# A minibinder for a salmonid fibronectin type-III domain

The target is a fibronectin type-III domain-containing protein from Salmonidae, possibly just one domain of it: MFPLFLPDPSRLRNMHCFPKSSSSISCSWTFPDSQWDSYTVEVRQQDSWELVYALRLARDSTLLNLENLQPHRRYSVAVRVASAGLSSPAVEENVVTMIDRE

The starting design is a 63-residue minibinder: MVETKFKLDGVRITITSDKKYKPTFEKITEDGYTYLIAYLSDDDGDVYNVVVIRKRRDDDDDD

Predicted structure:
Amino acid sequence: MFPLFLPDPSRLRNMHCFPKSSSSISCSWTFPDSQWDSYTVEVRQQDSWELVYALRLARDSTLLNLENLQPHRRYSVAVRVASAGLSSPAVEENVVTMIDRE
Amino acid sequence: MVETKFKLDGVRITITSDKKYKPTFEKITEDGYTYLIAYLSDDDGDVYNVVVIRKRRDDDDDD
């Protein structure tokens, strides 16, 4: 009988975030190599470390767009893969929205 | 792939996935914070996506 534990899910591959405008960002990723049930996403604004969004996304999600954000602000997006109550290490990217001249 | 679009507290959120989800909304106020929540369910009514915005209660408006 093998151990009755499960390894943590593998962290995401190919996660990429970019500013779409002065008020929007987009993040995308490919499906994990390991078993997974969902994603946990946290979006924070740099200056306050305030959590802007906490999201749990279905396993079939590959892209998240956020609009009506503040211009010229740094946001941190951290995504974990979740499976059977376990979570991967986060993959984190920082994104700065464009200046409000567009 | 299809898009699910909705607004929460004036922020427009788009999620791209194989299924389209229907949003329902809830507002909870607790311990000086307001939580604005969108639950995204599939055709069977199962909730797979949850989006939460936490705001500090902002009663700093004009008195």

The site consists of two target strands, V52 to L57 and T62 to E67, with the loop between them, which carries A58 and D60. Binder strand 2 (V11 to S17) pairs through its backbone with the second of these, and binder strand 5 (N49 to I53) with the first. The binder loop after strand 2 meets the target's D60.

All structures and binding effects here are computed, and none is measured. Each step edits the best design so far, called the parent.

## The D60 loop and its flanking strands

In step 1, the T16L and K19A variant is predicted to bind far less avidly than the parent. Binder T16 pairs through its backbone with the target's T62 and L63 and rests against L63, while binder K19 makes a backbone hydrogen bond to target D60. The variant has no reliable bound model. Losing threonine's preference for strands, or a positive charge near D60, could each be responsible.

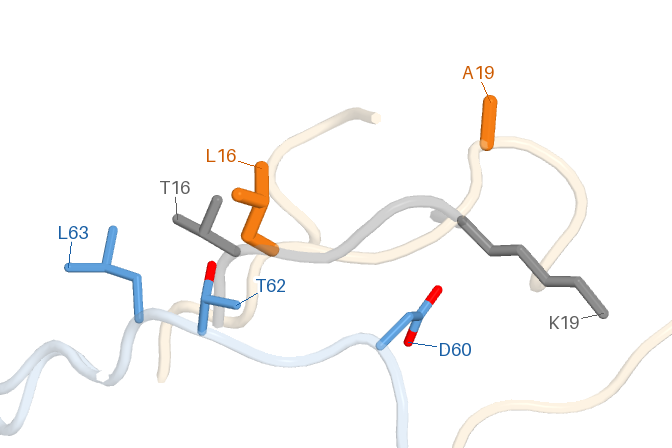
T16L and K19A beside the target's D60, T62 and L63, with old side chains in gray, new ones in orange and target residues in blue. Dashes in these pictures mark polar contacts in a single prediction; only those that persist from model to model count as bonds in the text.

Following T14Q and I53M in step 2, the target is expected to be bound about as well as by the parent. Binder Q14 keeps the backbone pairing with target N65 and adds side-chain packing there. Binder M53 leaves the target's Y53 to pair with and lie against its V52. The pairing along strand 5 shifts too, with target R56 passing from binder V50 to N49. Gains and losses seem to cancel, and the parent stays.

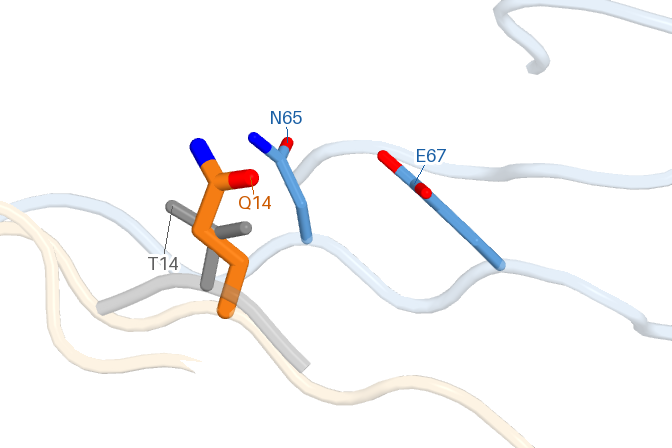
T14Q with the target's N65 and E67.

If D18K and V52T are introduced, as in step 3, predicted binding improves greatly. Binder D18 holds a negative charge close to target D60. Lysine removes that repulsion, adds a backbone-to-backbone hydrogen bond with D60 and reaches the target's F31. Binder T52, branched like valine, keeps the same pairing with target A54. The contacts point to D18K as the likelier cause, though it is not tested alone. Both edits are carried forward.

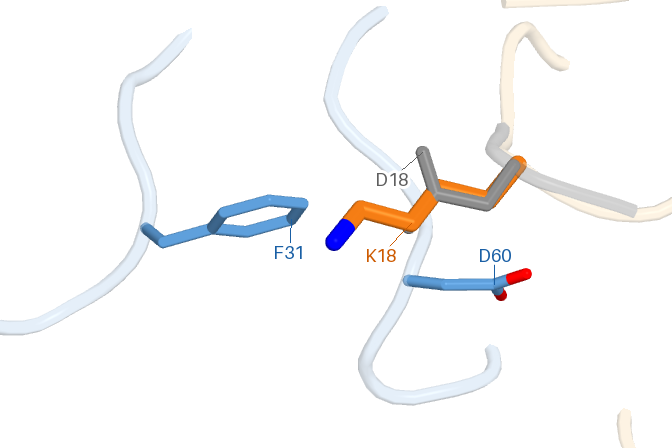
D18K with the target's F31 and D60.

## Strand 5 and the loops around A58

The short version for step 4, V50E with I53Y: much worse predicted binding. Binder E50 keeps valine's backbone pairing with target R56 but forms no salt bridge in this model. The tyrosine at binder position 53 touches the target's V52 as well as its Y53. These contacts do not explain the drop, although glutamate is generally less suited to a strand than valine.

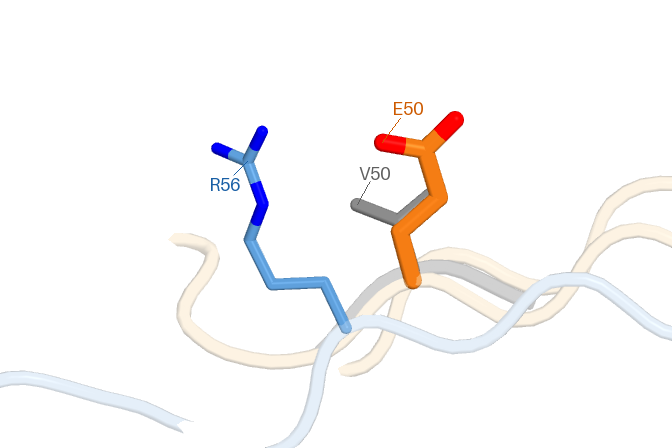
V50E with the target's R56.

In step 5, the variant with I53Y alone looks like a worse binder than the parent in the prediction. The ring again lies against the target's V52 and Y53, and binder L8 now packs against target Y53 too, so extra contact does not ensure a gain. The loss is smaller than in step 4, which suggests that V50E also carries a cost in this parent.

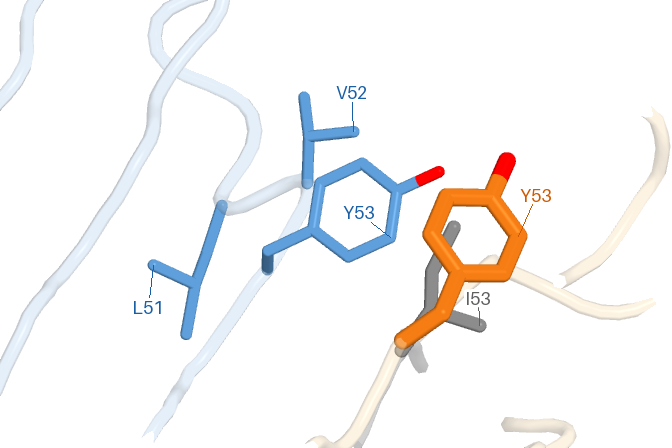
I53Y with the target's L51, V52 and Y53.

Step 6 combines K19L, Y21F and Y48A, and the variant is predicted to bind less avidly than the parent. Binder L19 keeps the backbone bond to target D60. Binder F21, lacking a hydroxyl, loses its hydrogen bond and packing with D60 but still touches target A58. Binder A48 only grazes the target's R56 to A58, where tyrosine sits against A58. Binder K18 also loses its backbone pairing with D60. A looser hold on this loop is a plausible cause.

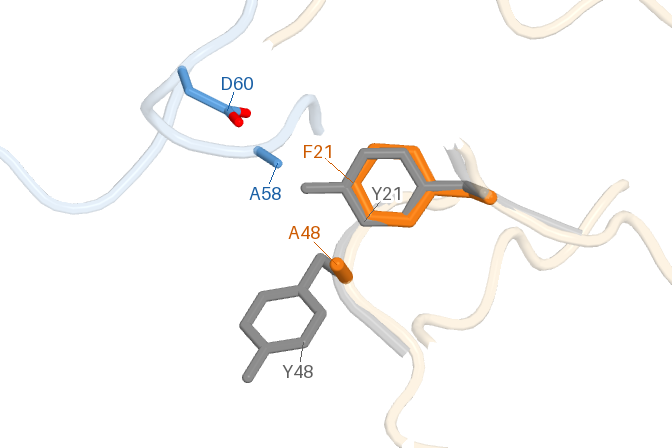
Y48A and Y21F with the target's A58 and D60.

Following Y48P in step 7, the target is expected to be bound better than by the parent. Proline packs against target A58 just as tyrosine does, so this loop position does not need an aromatic ring. With the contact unchanged, one inference is that proline stiffens the binder's approach to strand 5. Y48P is carried forward.

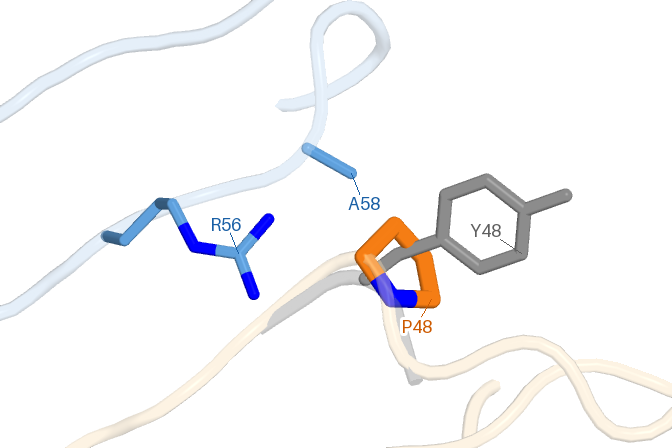
Y48P with the target's R56 and A58.

If K18S, V51Y and R54K are introduced in step 8, predicted binding weakens sharply. In the parent, binder K18 engages the target's F31 and D60, V51 sits against target L55, and R54 just brushes target L51. The variant cannot be placed with confidence. Serine lacks lysine's charge and reach, and tyrosine may be too large beside L55, but the effects cannot be separated.

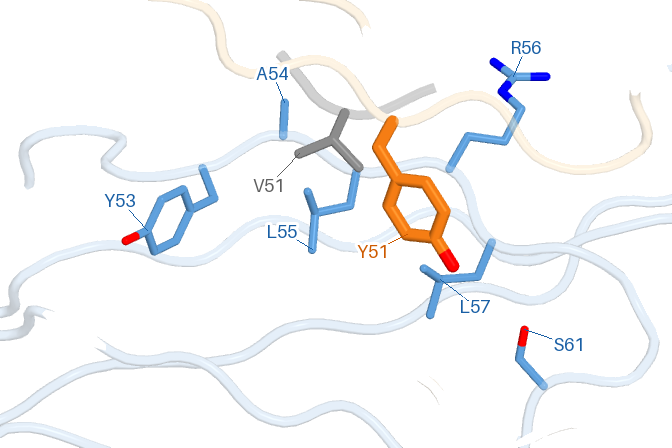
V51Y with the target's Y53 to L57 and S61.

The short version for step 9, S17P with K18Y and R54K: far weaker predicted binding. Binder S17 ends strand 2 against target D60, where proline would remove a backbone NH and restrict the chain. Tyrosine at 18 gives up the positive charge near D60. Again no dependable complex emerges. Steps 8 and 9 both replace K18 and both include R54K, so neither change can be singled out.

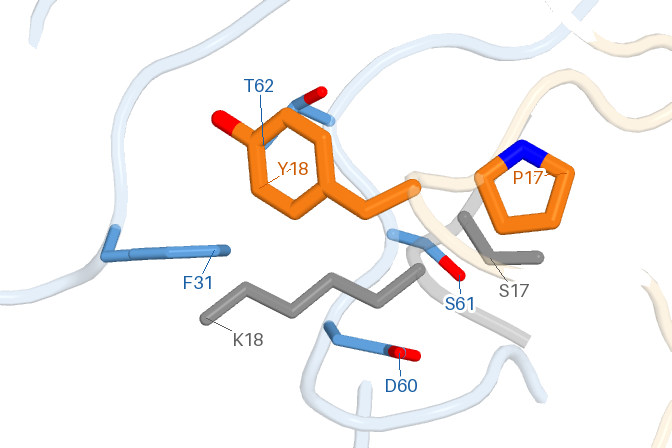
K18Y and S17P with the target's F31, D60, S61 and T62.

## Hydrophobic packing and loop contacts

In step 10, the V11I variant is modelled as neither a better nor a worse binder than the parent. Both side chains at binder position 11 nestle against the target's Y53, L66 and L69. This hydrophobic patch appears to accept an extra carbon without rewarding it, and valine stays.

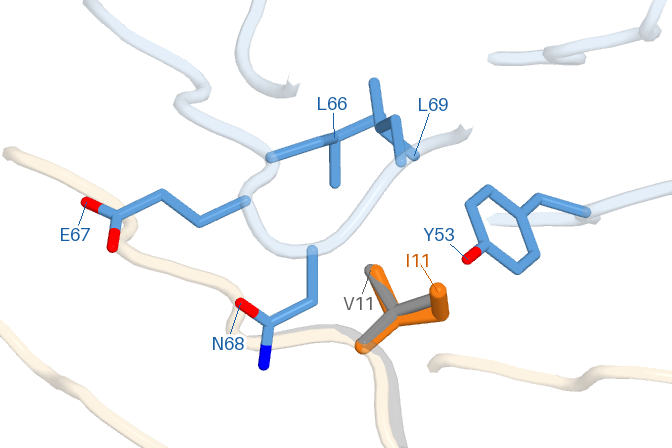
V11I with the target's Y53 and L66 to L69.

The step 11 variant, L8W with I13L, is predicted to bind far less avidly than the parent. Binder L8, on strand 1, has only glancing contact with target Y53, while binder I13 packs against target L66. The variant's placement is too uncertain to read contacts from. Tryptophan may crowd the interface or the binder's own core, and leucine may fit strand 2 less well than isoleucine.

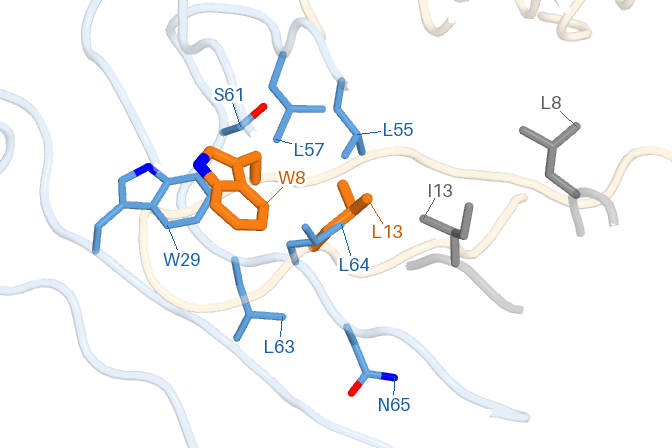
L8W and I13L, with the variant laid onto the parent's pose, near target residues including W29, L55, L57 and L64.

Following P48E, N49L and V50Q in step 12, the target is expected to be bound far worse than by the parent. Binder P48 touches target A58, N49 packs against L57 and A58 and hydrogen-bonds to the A58 backbone, and V50 pairs with target R56. No trustworthy bound structure results. Leucine cannot make asparagine's side-chain bond and the rigid proline is gone, so the entry to strand 5 may lose its shape.

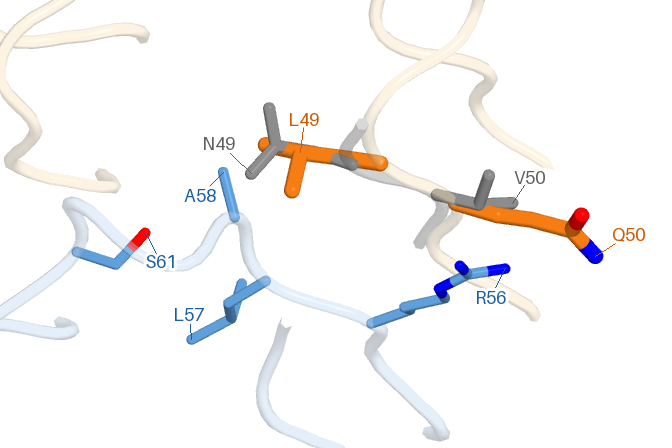
N49L and V50Q with the target's R56, L57, A58 and S61.

If L8I and Y21F are introduced in step 13, predicted binding drops steeply. Binder I8 makes no lasting contact with the target. Binder F21 loses target D60 and scarcely reaches A58, and binder K18 loses its backbone pairing with D60, as in step 6. That repeat suggests the Y21 hydroxyl helps organize this loop, although Y21F is never tested alone.

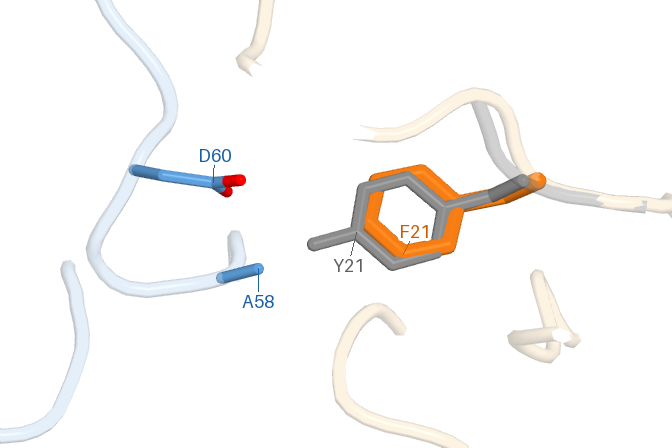
Y21F with the target's A58 and D60.

## The periphery and the Y53 to R56 strand

The short version for step 14, T29I with D58S: better predicted binding. Neither binder position, 29 on strand 3 or 58 in the tail, holds a steady contact with the target before or after. However, binder R54 gains a backbone pairing with target V52, extending the paired stretch of strand 5. The effect is presumably indirect, perhaps through a firmer binder sheet or a less acidic tail. Both edits are carried forward.

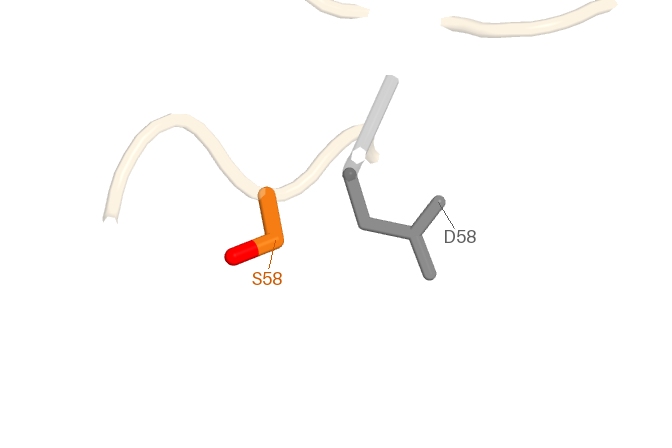
D58S, with no target residue close enough to be drawn.

In step 15, the variant with D9G, V50E and I53Y looks like a better binder than the parent in the prediction. Binder D9 barely reaches target L51, whereas G9 makes a backbone hydrogen bond to target Y53. Binder L8 now bonds to and packs against that tyrosine, and binder I13 also touches it, while binder G10 loses its bond to target N68. Binder E50 forms a salt bridge with target R56, and binder Y53 lies against the target's V52 and Y53.

V50E and I53Y are the same pair that fares badly in step 4. Glycine's flexibility may let the turn settle around target Y53 and accommodate them, but the parent has also gained Y48P, T29I and D58S since then. All three edits are carried forward.

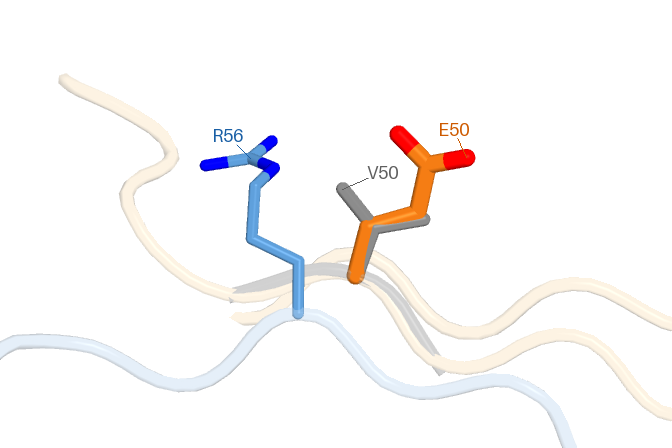
V50E with the target's R56.

The step 16 variant, T52I with Y53H, is predicted to bind about as well as the parent. Binder I52 keeps the backbone pairing with target A54, as valine and threonine do. Binder H53 still packs against target Y53 and trades its packing on target V52 for a hydrogen bond to that residue's backbone. Binder P48 gains a backbone bond with target A58. The exchange appears even, and the parent stays.

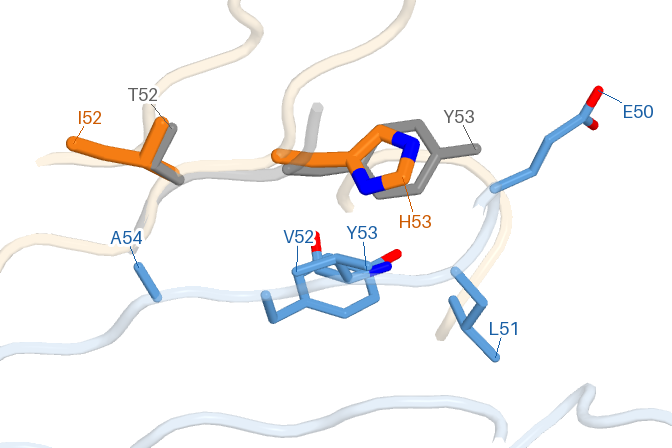
Y53H and T52I with the target's E50 to A54.

Following L8E, V47M and N49D in step 17, the target is expected to be bound far worse than by the parent. Binder E8 keeps the backbone bond to target Y53 but loses the packing, and binder M47 loses the backbone bond to target R56. Binder D49 retains the bond to the A58 backbone and touches the target's R56 to A58. Binder G10 regains target N68, but K18 loses its pairing with D60 and P48 its packing on A58. Placing carboxylates against largely nonpolar surface may contribute to the loss.

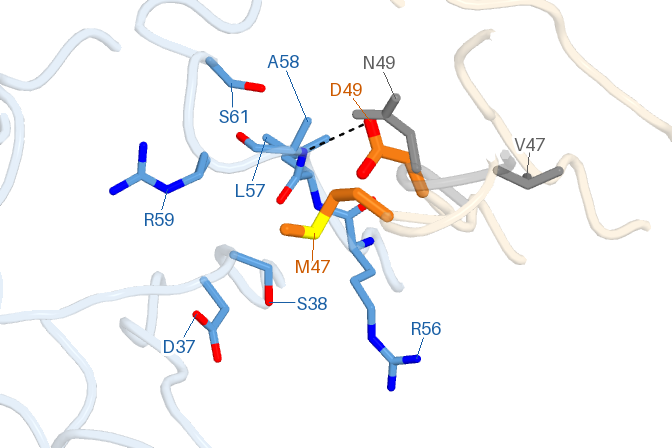
N49D and V47M with target residues including R56, L57, A58 and R59.

## What this target wants

The best design is the step 15 variant, which carries D9G, D18K, T29I, Y48P, V50E, V52T, I53Y and D58S. It has a confidently modelled interface and is predicted to bind far better than the start.

Its sequence is: MVETKFKLGGVRITITSKKKYKPTFEKIIEDGYTYLIAYLSDDDGDVPNEVTYRKRRSDDDDD

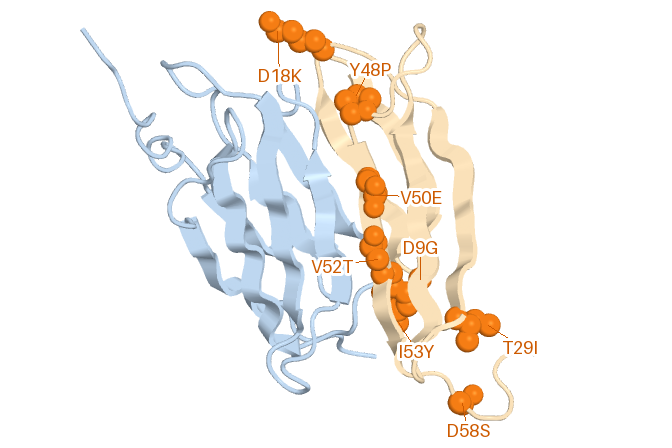
The final complex, with the target in pale blue, the binder in pale orange and side chains that differ from the start as orange spheres.

The predictions favor a binder that pairs with both target strands, using positions 12, 14 and 16 on one side and 50 and 52 on the other. Branched residues suit 52, where the contact is through the backbone. Hydrophobic side chains at binder positions 8, 11, 13, 15 and 51 cover the target's Y53, L55, L57, L66 and L69, with valine and isoleucine about equal at 11.

Around the target's A58 and D60, the favored designs have lysine at 18, a hydrogen-bonding tyrosine at 21, proline at 48 and asparagine at 49. Binder R12 and E50 complement the target's E67 and R56. E50 and a tyrosine at binder position 53 are favored only in the later background that includes G9, where histidine at 53, tried with T52I, does about as well.

The predictions argue against an acid at binder position 18, removal of the Y21 hydroxyl, proline at 17, bulky aromatics at 8 or 51, and acids at 8 or 49. These warnings come from combined edits, so each is less certain than the single-edit result for Y48P.